# Minibinder variants against the DNA polymerase V autoproteolytic subunit

The target is the autoproteolytic subunit of bacterial translesion error-prone DNA polymerase V.

Target sequence: MRISELYDTIGIIENKIQLPLFNYAVSAGFPSPADDYIDIKLDLNEYLIKRPASTFLVRVKGESMTKAGIYDGDLLTVDRSILPGNGKIVIAVINGECTVKRIQYKNDILYLLPENDAYEPIIIKEPTDTVFVWGVVTHVIHPLL

Starting binder sequence: RPPTLLDQAEAMGARIIREARGDPRLLARGTSRLIARFDRVMPPEELAGYYRLTIRLLNAFIEANQ

A model of the two together, with the target as the first chain:
């Protein structure tokens, strides 16, 4: 899965857009008559972007991360201030290409794992300046229209 | 005044872009070296400018690779 677009979140709109978040859980078989739609207000910018100075948006292309719920054309929020750790999904630069992978460190070996069985892991046995983790993916925004 | 760490990173970033001349491999290598040098030492008051610089470098790399 490759990055097709990158967007800077610095200079995000200063006006808050607070939307109601209905306190309603969809439950199998039981409507809740006591749910008065007691709303909290949620600004999606504040919800998705904890640190605007270190967070940016990427649009992705390809299918290598579909088991993680990331599909072609999705937007990702990426935070450069978060240290990469095992199991995190990251933006990695590999041999001149920018890609999305799940990382796994094991025995000083870095594994860059796709989330699709049709794709092969990339194994980095020694540190190099041609491969690095750029930032940690925090959210996926998948459009349905 | 003496150059701050951000001033040094900005100068390195400008050199990376200029010397790469749109070559995505040179941009990626330069950006990797810049991040390795500054990511863990940049003081908090300079982080916003520093992350902005690294975003510009990554965007230049992505554009060069299209």
């Amino acid at each position: 899965m490759r990055i097709s677009e990158l967007y800077d979140t610095i200079g995000i709109i200063e006006n808050k857009i607070q939307l109601p978040l209905f306190n309603y859980a969809v439950s199998a078989g039981f409507p809740s008559p006591a749910d008065d739609y007691i709303d909290i207000k949620l600004d999606l910018n504040e919800y998705l972007i904890k640190r605007p100075a270190s967070t940016f948006l990427v649009r992705v292309k390809g299918e290598s991360m579909t088991k993680a719920g990331i599909y072609d054309g999705d937007l990702l929020t990426v935070d450069r201030s978060i240290l990469p750790g095992n199991g995190k999904i990251v933006i990695a630069v590999i041999n001149g290409e920018c890609t999305v992978k799940r990382i796994q460190y094991k025995n000083d070996i870095l594994y860059l794992l796709p989330e699709n069985d049709a794709y092969e892991p990339i194994i980095i046995k020694e540190p190099t300046d041609t491969v690095f983790v750029w930032g940690v993916v925090t959210h996926v925004i998948h459009p349905l229209l | 005044r003496p150059p701050t760490l951000l001033d040094q990173a900005e100068a390195m970033g400008a050199r990376i872009i200029r010397e790469a001349r749109g070559d995505p491999r040179l941009l990626a290598r330069g950006t990797s070296r810049l991040i390795a040098r500054f990511d863990r030492v940049m003081p908090p008051e300079e982080l916003a400018g520093y992350y902005r610089l690294t975003i510009r470098l990554l965007n230049a790399f992505i554009e060069a690779n299209q």

All structures and outcomes here come from computed predictions, with no measurement of affinity behind them.

## Design 1: isoleucine in place of Phe61

In the starting binder, Phe61 on helix 3 rests against the target's Val93, Gly96, Glu97 and Cys98. With isoleucine here, the variant is predicted to be a far stronger binder, and it becomes the current lead.

Ile61 keeps only the contact with target Cys98, which the binder's Leu58 now also reaches. The smaller hydrophobic side chain may let the helix settle where the ring was too bulky.

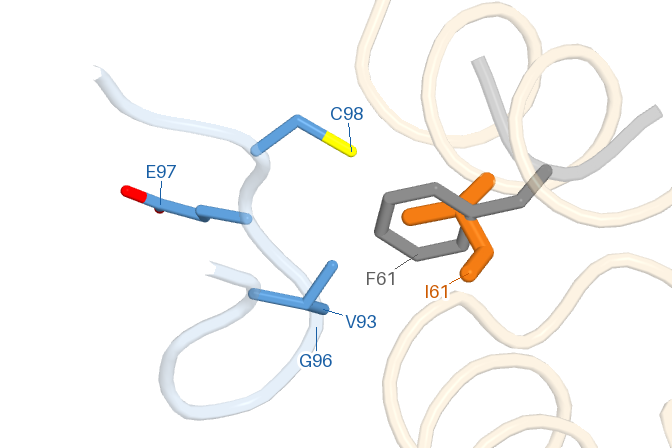
Isoleucine (orange) in place of Phe61 (gray), with target Val93, Gly96, Glu97 and Cys98 (blue). These views use one predicted model apiece and draw its polar contacts as dashes; a bond that most other predictions lack is treated as absent in the text.

## Design 2: leucine in place of Ala28

Ala28, on binder helix 2, only grazes target Val93, Gly96, Asp129 and Phe132. Should leucine replace it, recognition of the target is expected to deteriorate sharply, so alanine stays.

Leu28 presses against target Val93, Asn95, Thr130 and Phe132, while binder Ile61 shifts from target Cys98 to Gly96. The added bulk probably disturbs the seating of the neighboring helix.

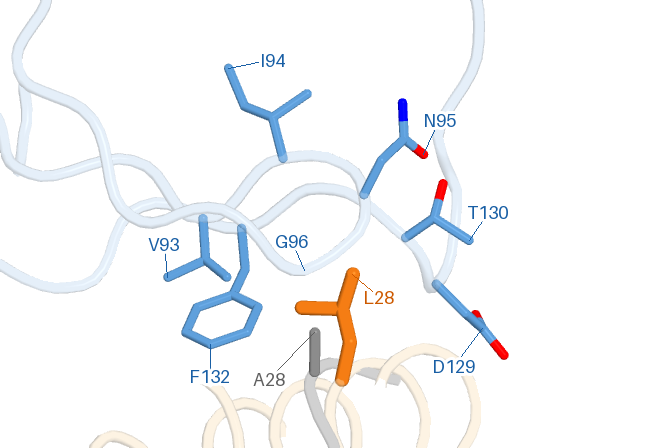
Leucine in place of Ala28, with target Val93, Asn95, Thr130 and Phe132.

## Design 3: tyrosine in place of Arg25, glutamate in place of Tyr50

The binder's Arg25 (helix 2) brushes target Asn95 and Gly96, and its Tyr50 (helix 3) just reaches target Arg80. Under these mutations, predicted binding is worse, and neither is kept.

Tyr25 lies against target Asn95 and Thr130, Glu50 finds no lasting partner, and binder Arg29 loses its salt bridge to target Asp129. The cost could come from either mutation.

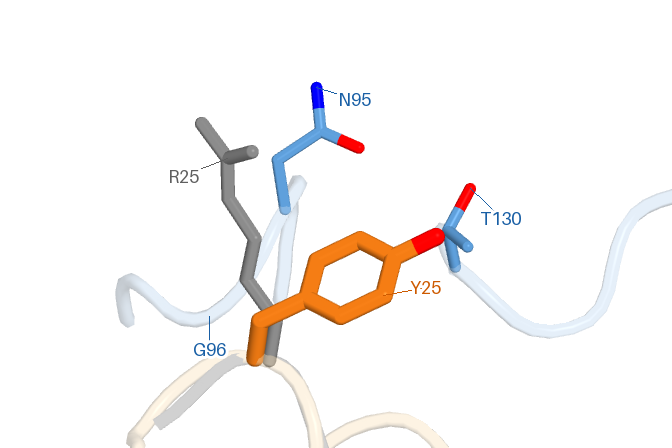
Tyrosine in place of Arg25, with target Asn95, Gly96 and Thr130.

## Design 4: threonine in place of Ser32

Ser32, on binder helix 2, sits against target Asp129 and Phe132. As a variant of the current lead, the threonine design is modelled as a much weaker binder and is set aside.

Thr32 touches the same residues, and binder Tyr51 loses target Ala53. These small changes hardly explain so large a drop, though the site may be too tight for an extra methyl group.

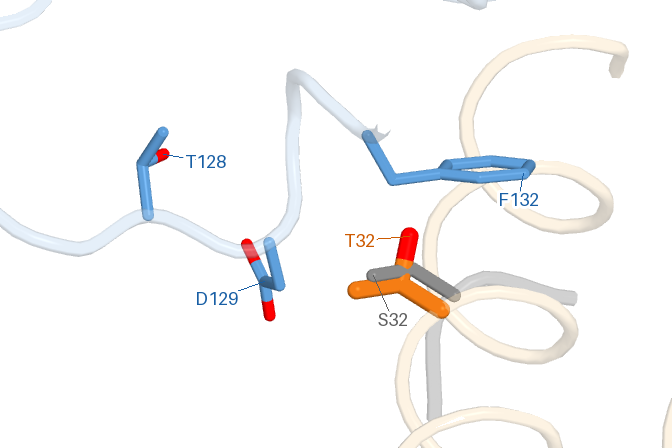
Threonine in place of Ser32, with target Thr128, Asp129 and Phe132.

## Design 5: alanine in place of Ser32, proline in place of Ile55

Binder Ser32 meets target Asp129 and Phe132, while Ile55 on helix 3 nestles among target Leu6, Phe56 and Trp134. Should both mutations be made, predicted recognition deteriorates greatly. The current lead stands.

The binder docks differently, with Ala32 making no stable contact and Pro55 only skimming target Asp129. Proline lacks the backbone hydrogen-bond donor a helix needs, which makes it the likelier cause, although its effect is not isolated.

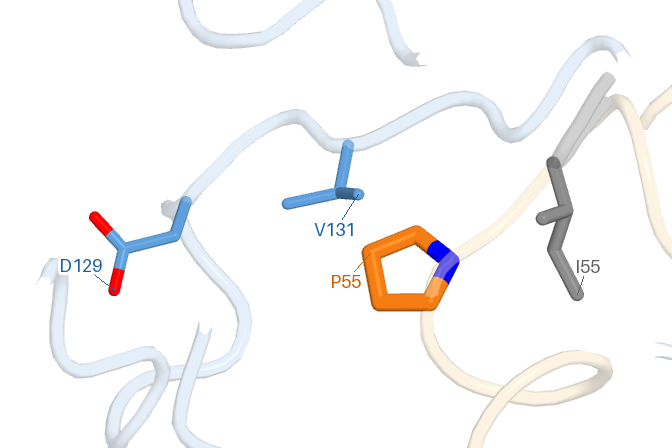
Proline in place of Ile55, with the old binder laid onto the new pose near target Asp129 and Val131.

## Design 6: serine in place of Arg29, valine in place of Ile55

Arg29, on binder helix 2, forms a salt bridge with target Asp129, and binder Ile55 contacts target Leu6, Phe56 and Trp134. Under this pair, computed binding is better, and the design becomes the current lead.

Ser29 still touches Asp129, without the charge pairing. Val55 keeps the same hydrophobic partners, while binder Asn59 gains target Leu6 and binder Tyr51 loses target Ala53. The shorter valine may fit this patch more comfortably, but the gain belongs to the pair.

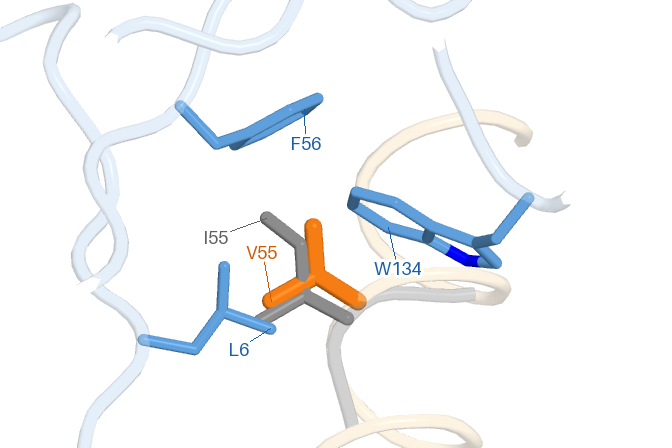
Valine in place of Ile55, with target Leu6, Phe56 and Trp134.

## Design 7: isoleucine in place of Val55, glutamine in place of Asn65

On binder helix 3, Val55 touches target Leu6, Phe56 and Trp134, and Asn65 hydrogen-bonds to the backbone of target Gly96. This variant is predicted to be a far weaker binder than the current lead and is dropped.

Gln65 bonds to the backbone of both Gly96 and Cys98 on the target. However, binder Ile55 and Asn59 both miss target Leu6, and binder Tyr51 loses target Ser81. Isoleucine was tolerated at 55 earlier, so the longer glutamine, alone or with it, may displace the helix.

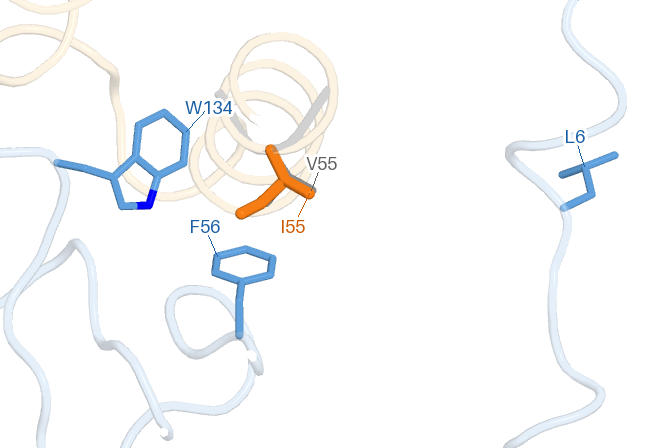
Isoleucine in place of Val55, with target Leu6, Phe56 and Trp134.

## Design 8: isoleucine in place of Thr31, serine in place of Tyr51

Binder Thr31 (helix 2) leans on target Phe132, and binder Tyr51 (helix 3) spans target Ser54, Phe56, Arg80 and Ser81. If both are replaced, recognition is expected to deteriorate, so the current lead is retained.

Ile31 still meets Phe132. Ser51 hydrogen-bonds to the backbone of target Ala53 but keeps only Phe56 of the ring's partners. Binder Thr54, Val55 and Ile62 lose target Arg80, Trp134 and Cys98, respectively, suggesting that the tyrosine may help seat helix 3.

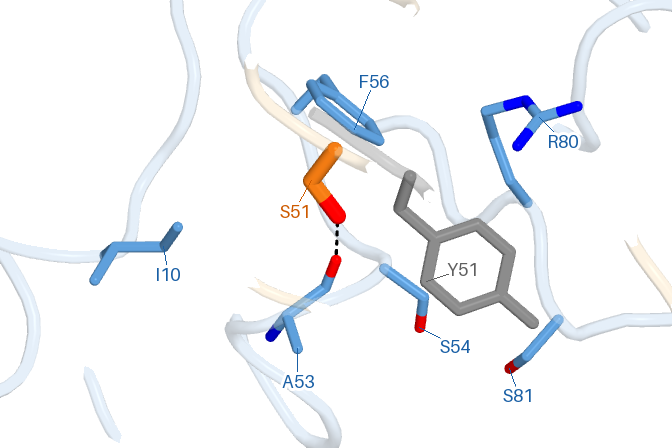
Serine in place of Tyr51, with target Ala53, Ser54, Phe56, Arg80 and Ser81.

## Design 9: tryptophan in place of Arg33

Arg33, on binder helix 2, makes a salt bridge with target Asp129. Under this mutation, predicted binding is essentially unaffected, and the current lead keeps arginine.

Trp33 lies against Asp129 and hydrogen-bonds to it, and binder Ser29 adds a hydrogen bond to the same residue. These neutral donors plausibly make up for the lost charge pair.

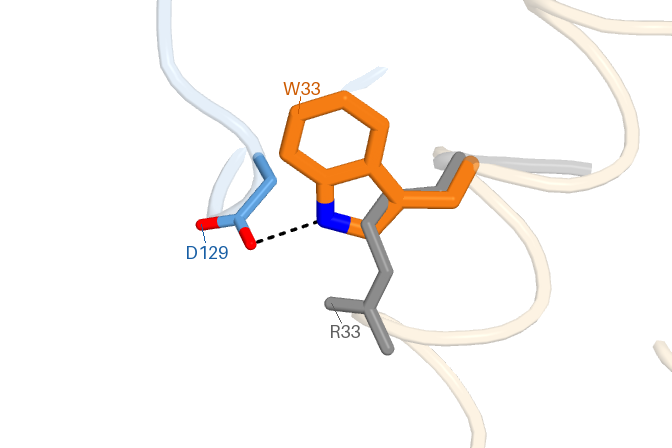
Tryptophan in place of Arg33, with target Asp129.

## Design 10: glutamine in place of Ala28, leucine in place of Tyr51

Binder Ala28 lightly touches target Val93, Gly96, Asp129 and Phe132, while binder Tyr51 covers target Ser54, Phe56, Arg80 and Ser81. The variant is computed to be a much weaker binder and is not carried forward.

Gln28 hydrogen-bonds to the backbone of target Val93 and Gly96, but binder Ser32 loses its packing and Arg33 its salt bridge at target Asp129. Leu51 gives up target Ser81. Crowding at 28 would agree with design 2, though removing the tyrosine may also contribute.

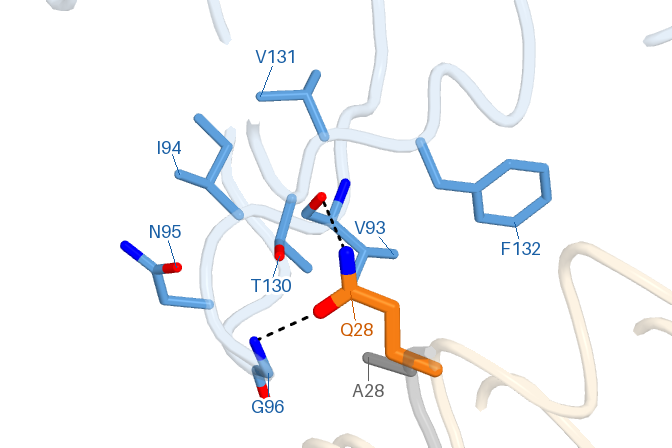
Glutamine in place of Ala28, with target Val93, Gly96, Thr130 and Phe132.

## Design 11: glycine in place of Asp39

Asp39, on binder helix 2, pairs its charge with target Arg80. Should glycine take its place, modelled recognition deteriorates, so aspartate remains.

Gly39 has no persistent target contact, and binder Tyr51 loses target Ser81. The missing salt bridge is a likely cause, and glycine's flexibility may also weaken the helix.

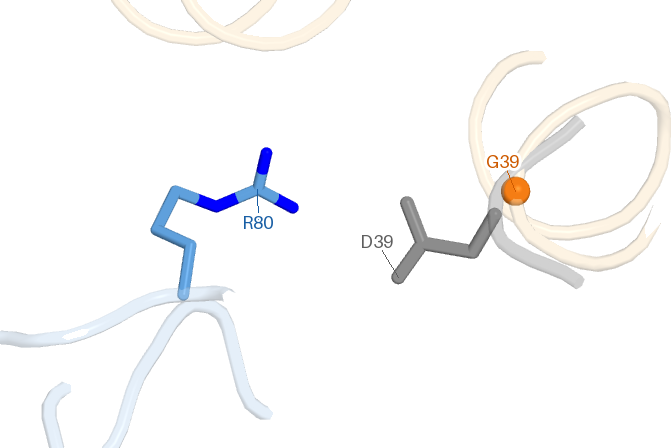
Glycine in place of Asp39, with target Arg80.

## Design 12: leucine in place of Ile35, phenylalanine in place of Leu58

Binder Ile35 (helix 2) touches target Phe132, and binder Leu58 (helix 3) sits among target Leu6, Cys98 and Trp134. Under these mutations, binding is predicted to be worse, and both are discarded.

Leu35 keeps Phe132. Phe58 additionally reaches target Phe56, Ile91 and Val93, but binder Ile62 loses target Cys98. The ring may gain its contacts at the expense of its neighbors' fit, although Leu35 could share the cost.

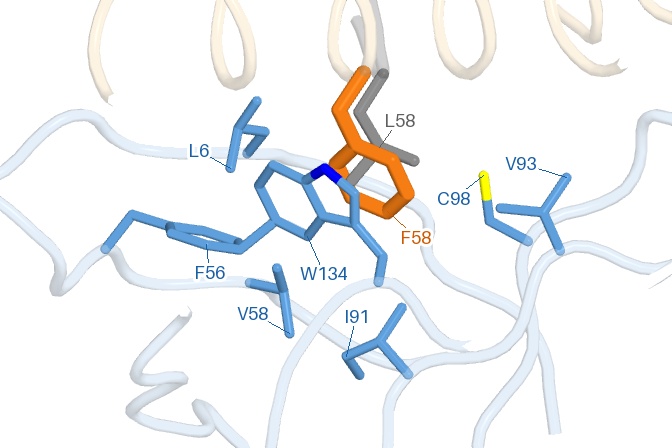
Phenylalanine in place of Leu58, with target Leu6, Phe56, Ile91, Val93, Cys98 and Trp134.

## Design 13: glutamine in place of Thr54, methionine in place of Ile62

On binder helix 3, Thr54 touches target Arg80 and makes a backbone hydrogen bond to target Trp134, while Ile62 contacts target Ile3, Leu6 and Cys98. The variant is predicted to be about as effective a binder as the current lead, which stays.

Gln54 hydrogen-bonds to Arg80 and Trp134, and Met62 adds target Ser4. Binder Tyr51 and Asn59 lose target Ser81 and Leu6, respectively, so gains and losses may cancel.

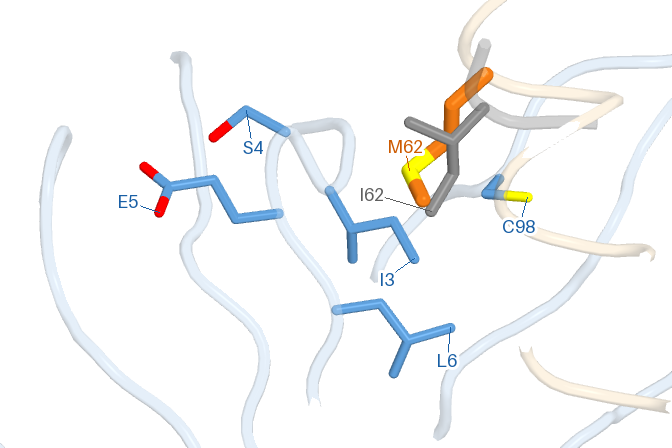
Methionine in place of Ile62, with target Ile3, Ser4, Leu6 and Cys98.

## Design 14: arginine in place of Ser29, methionine in place of Ile35

On binder helix 2, Ser29 rests against target Asp129 and Ile35 against target Phe132. Should both mutations be made, recognition is expected to improve, and this design becomes the current lead.

Arg29 restores the salt bridge to Asp129, and the long, flexible Met35 reaches target Trp134 as well as Phe132. Either interaction could help, and the pair does not separate them.

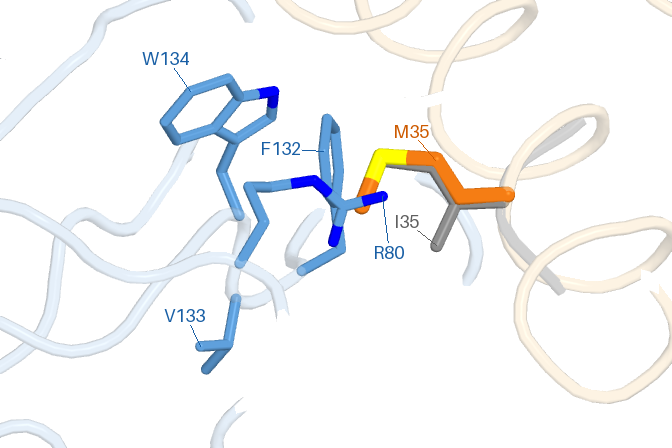
Methionine in place of Ile35, with target Arg80, Phe132, Val133 and Trp134.

## Design 15: leucine in place of Tyr51, aspartate in place of Ile61

On binder helix 3, Tyr51 lies across target Ser54, Phe56, Arg80 and Ser81, and Ile61 touches target Cys98. Under this pair, predicted binding is far worse, leaving the current lead unchanged.

The binder cannot be placed reliably, so there are no new contacts to read. Burying a charge at the hydrophobic position 61 is probably costly, and losing the tyrosine ring may add to that.

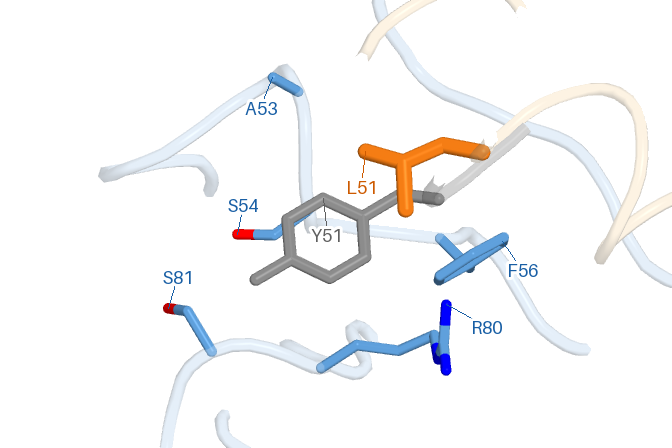
Leucine in place of Tyr51, with target Ala53, Ser54, Phe56, Arg80 and Ser81.

## Design 16: histidine in place of Arg29, phenylalanine in place of Leu58

Binder Arg29 is salt-bridged to target Asp129, and binder Leu58 contacts target Leu6, Cys98 and Trp134. This variant of the current lead is modelled as a weaker binder and is not kept.

His29 touches Asp129 without a salt bridge, and Phe58 adds target Ile3, Ile91 and Val93. Binder Thr54 loses its backbone bond to target Trp134, while binder Ser32 and Asn59 lose target Asp129 and Leu6, respectively. As in design 12, the ring may be too large, but again it comes with a second mutation.

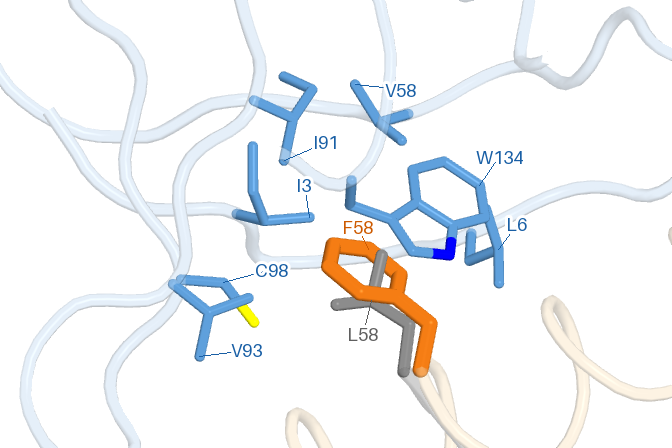
Phenylalanine in place of Leu58, with target Ile3, Leu6, Ile91, Val93, Cys98 and Trp134.

## Design 17: threonine in place of Asn59

Asn59, on binder helix 3, leans on target Leu6. Should threonine replace it, recognition is predicted to continue about unaltered, and asparagine is retained.

Thr59 only brushes Leu6, which suggests that this contact contributes little.

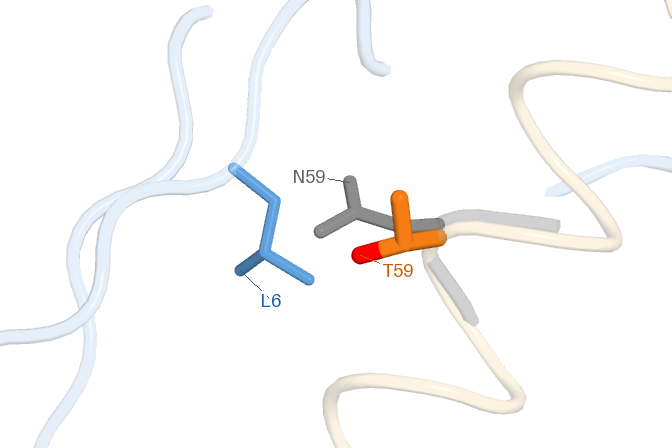
Threonine in place of Asn59, with target Leu6.

## The final design and what the target wants

Design 14 is the best overall, with far better predicted binding than the start. It carries methionine in place of Ile35, valine in place of Ile55 and isoleucine in place of Phe61, and its interface is modelled with confidence.

Final binder sequence: RPPTLLDQAEAMGARIIREARGDPRLLARGTSRLMARFDRVMPPEELAGYYRLTVRLLNAIIEANQ

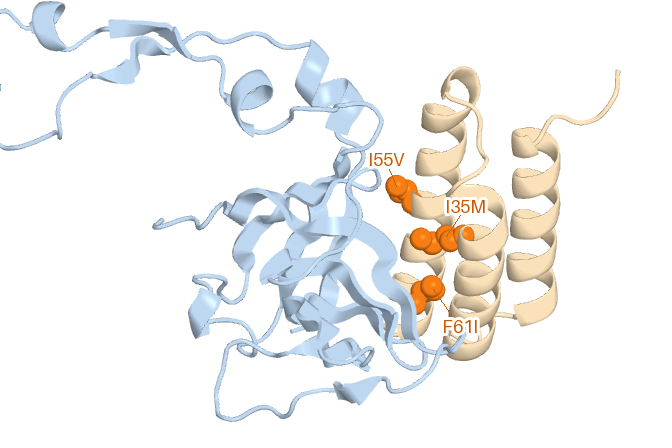
The final complex, with the target pale blue, the binder pale orange and the side chains that differ from the start as orange spheres.

The predictions favor moderately sized aliphatic side chains along binder helix 3. Val55, Leu58, Ile61 and Ile62 together cover the target's Ile3, Leu6, Phe56, Cys98 and Trp134. Beside them, binder Tyr51 spreads across target Ser54, Phe56, Arg80 and Ser81. Every design lacking it ranks lower, though each carries another mutation too.

On helix 2, the predictions favor small residues at 28 and 32, with Thr31 against target Phe132 and Met35 reaching both Phe132 and Trp134. Complementary charges flank this patch: binder Asp39 pairs with target Arg80, and binder Arg29 and Arg33 with target Asp129. There is latitude for tryptophan at 33, threonine at 59, and glutamine at 54 together with methionine at 62.

The predictions disfavor extra bulk at binder positions 28 and 32, phenylalanine at 61 and glycine at 39. Paired mutations also argue, less directly, against proline at 55, phenylalanine at 58, aspartate at 61 and glutamine at 65. Larger side chains often touch more of this target yet rank lower, so the favored residue appears to be one that fits while leaving its neighbors' contacts intact.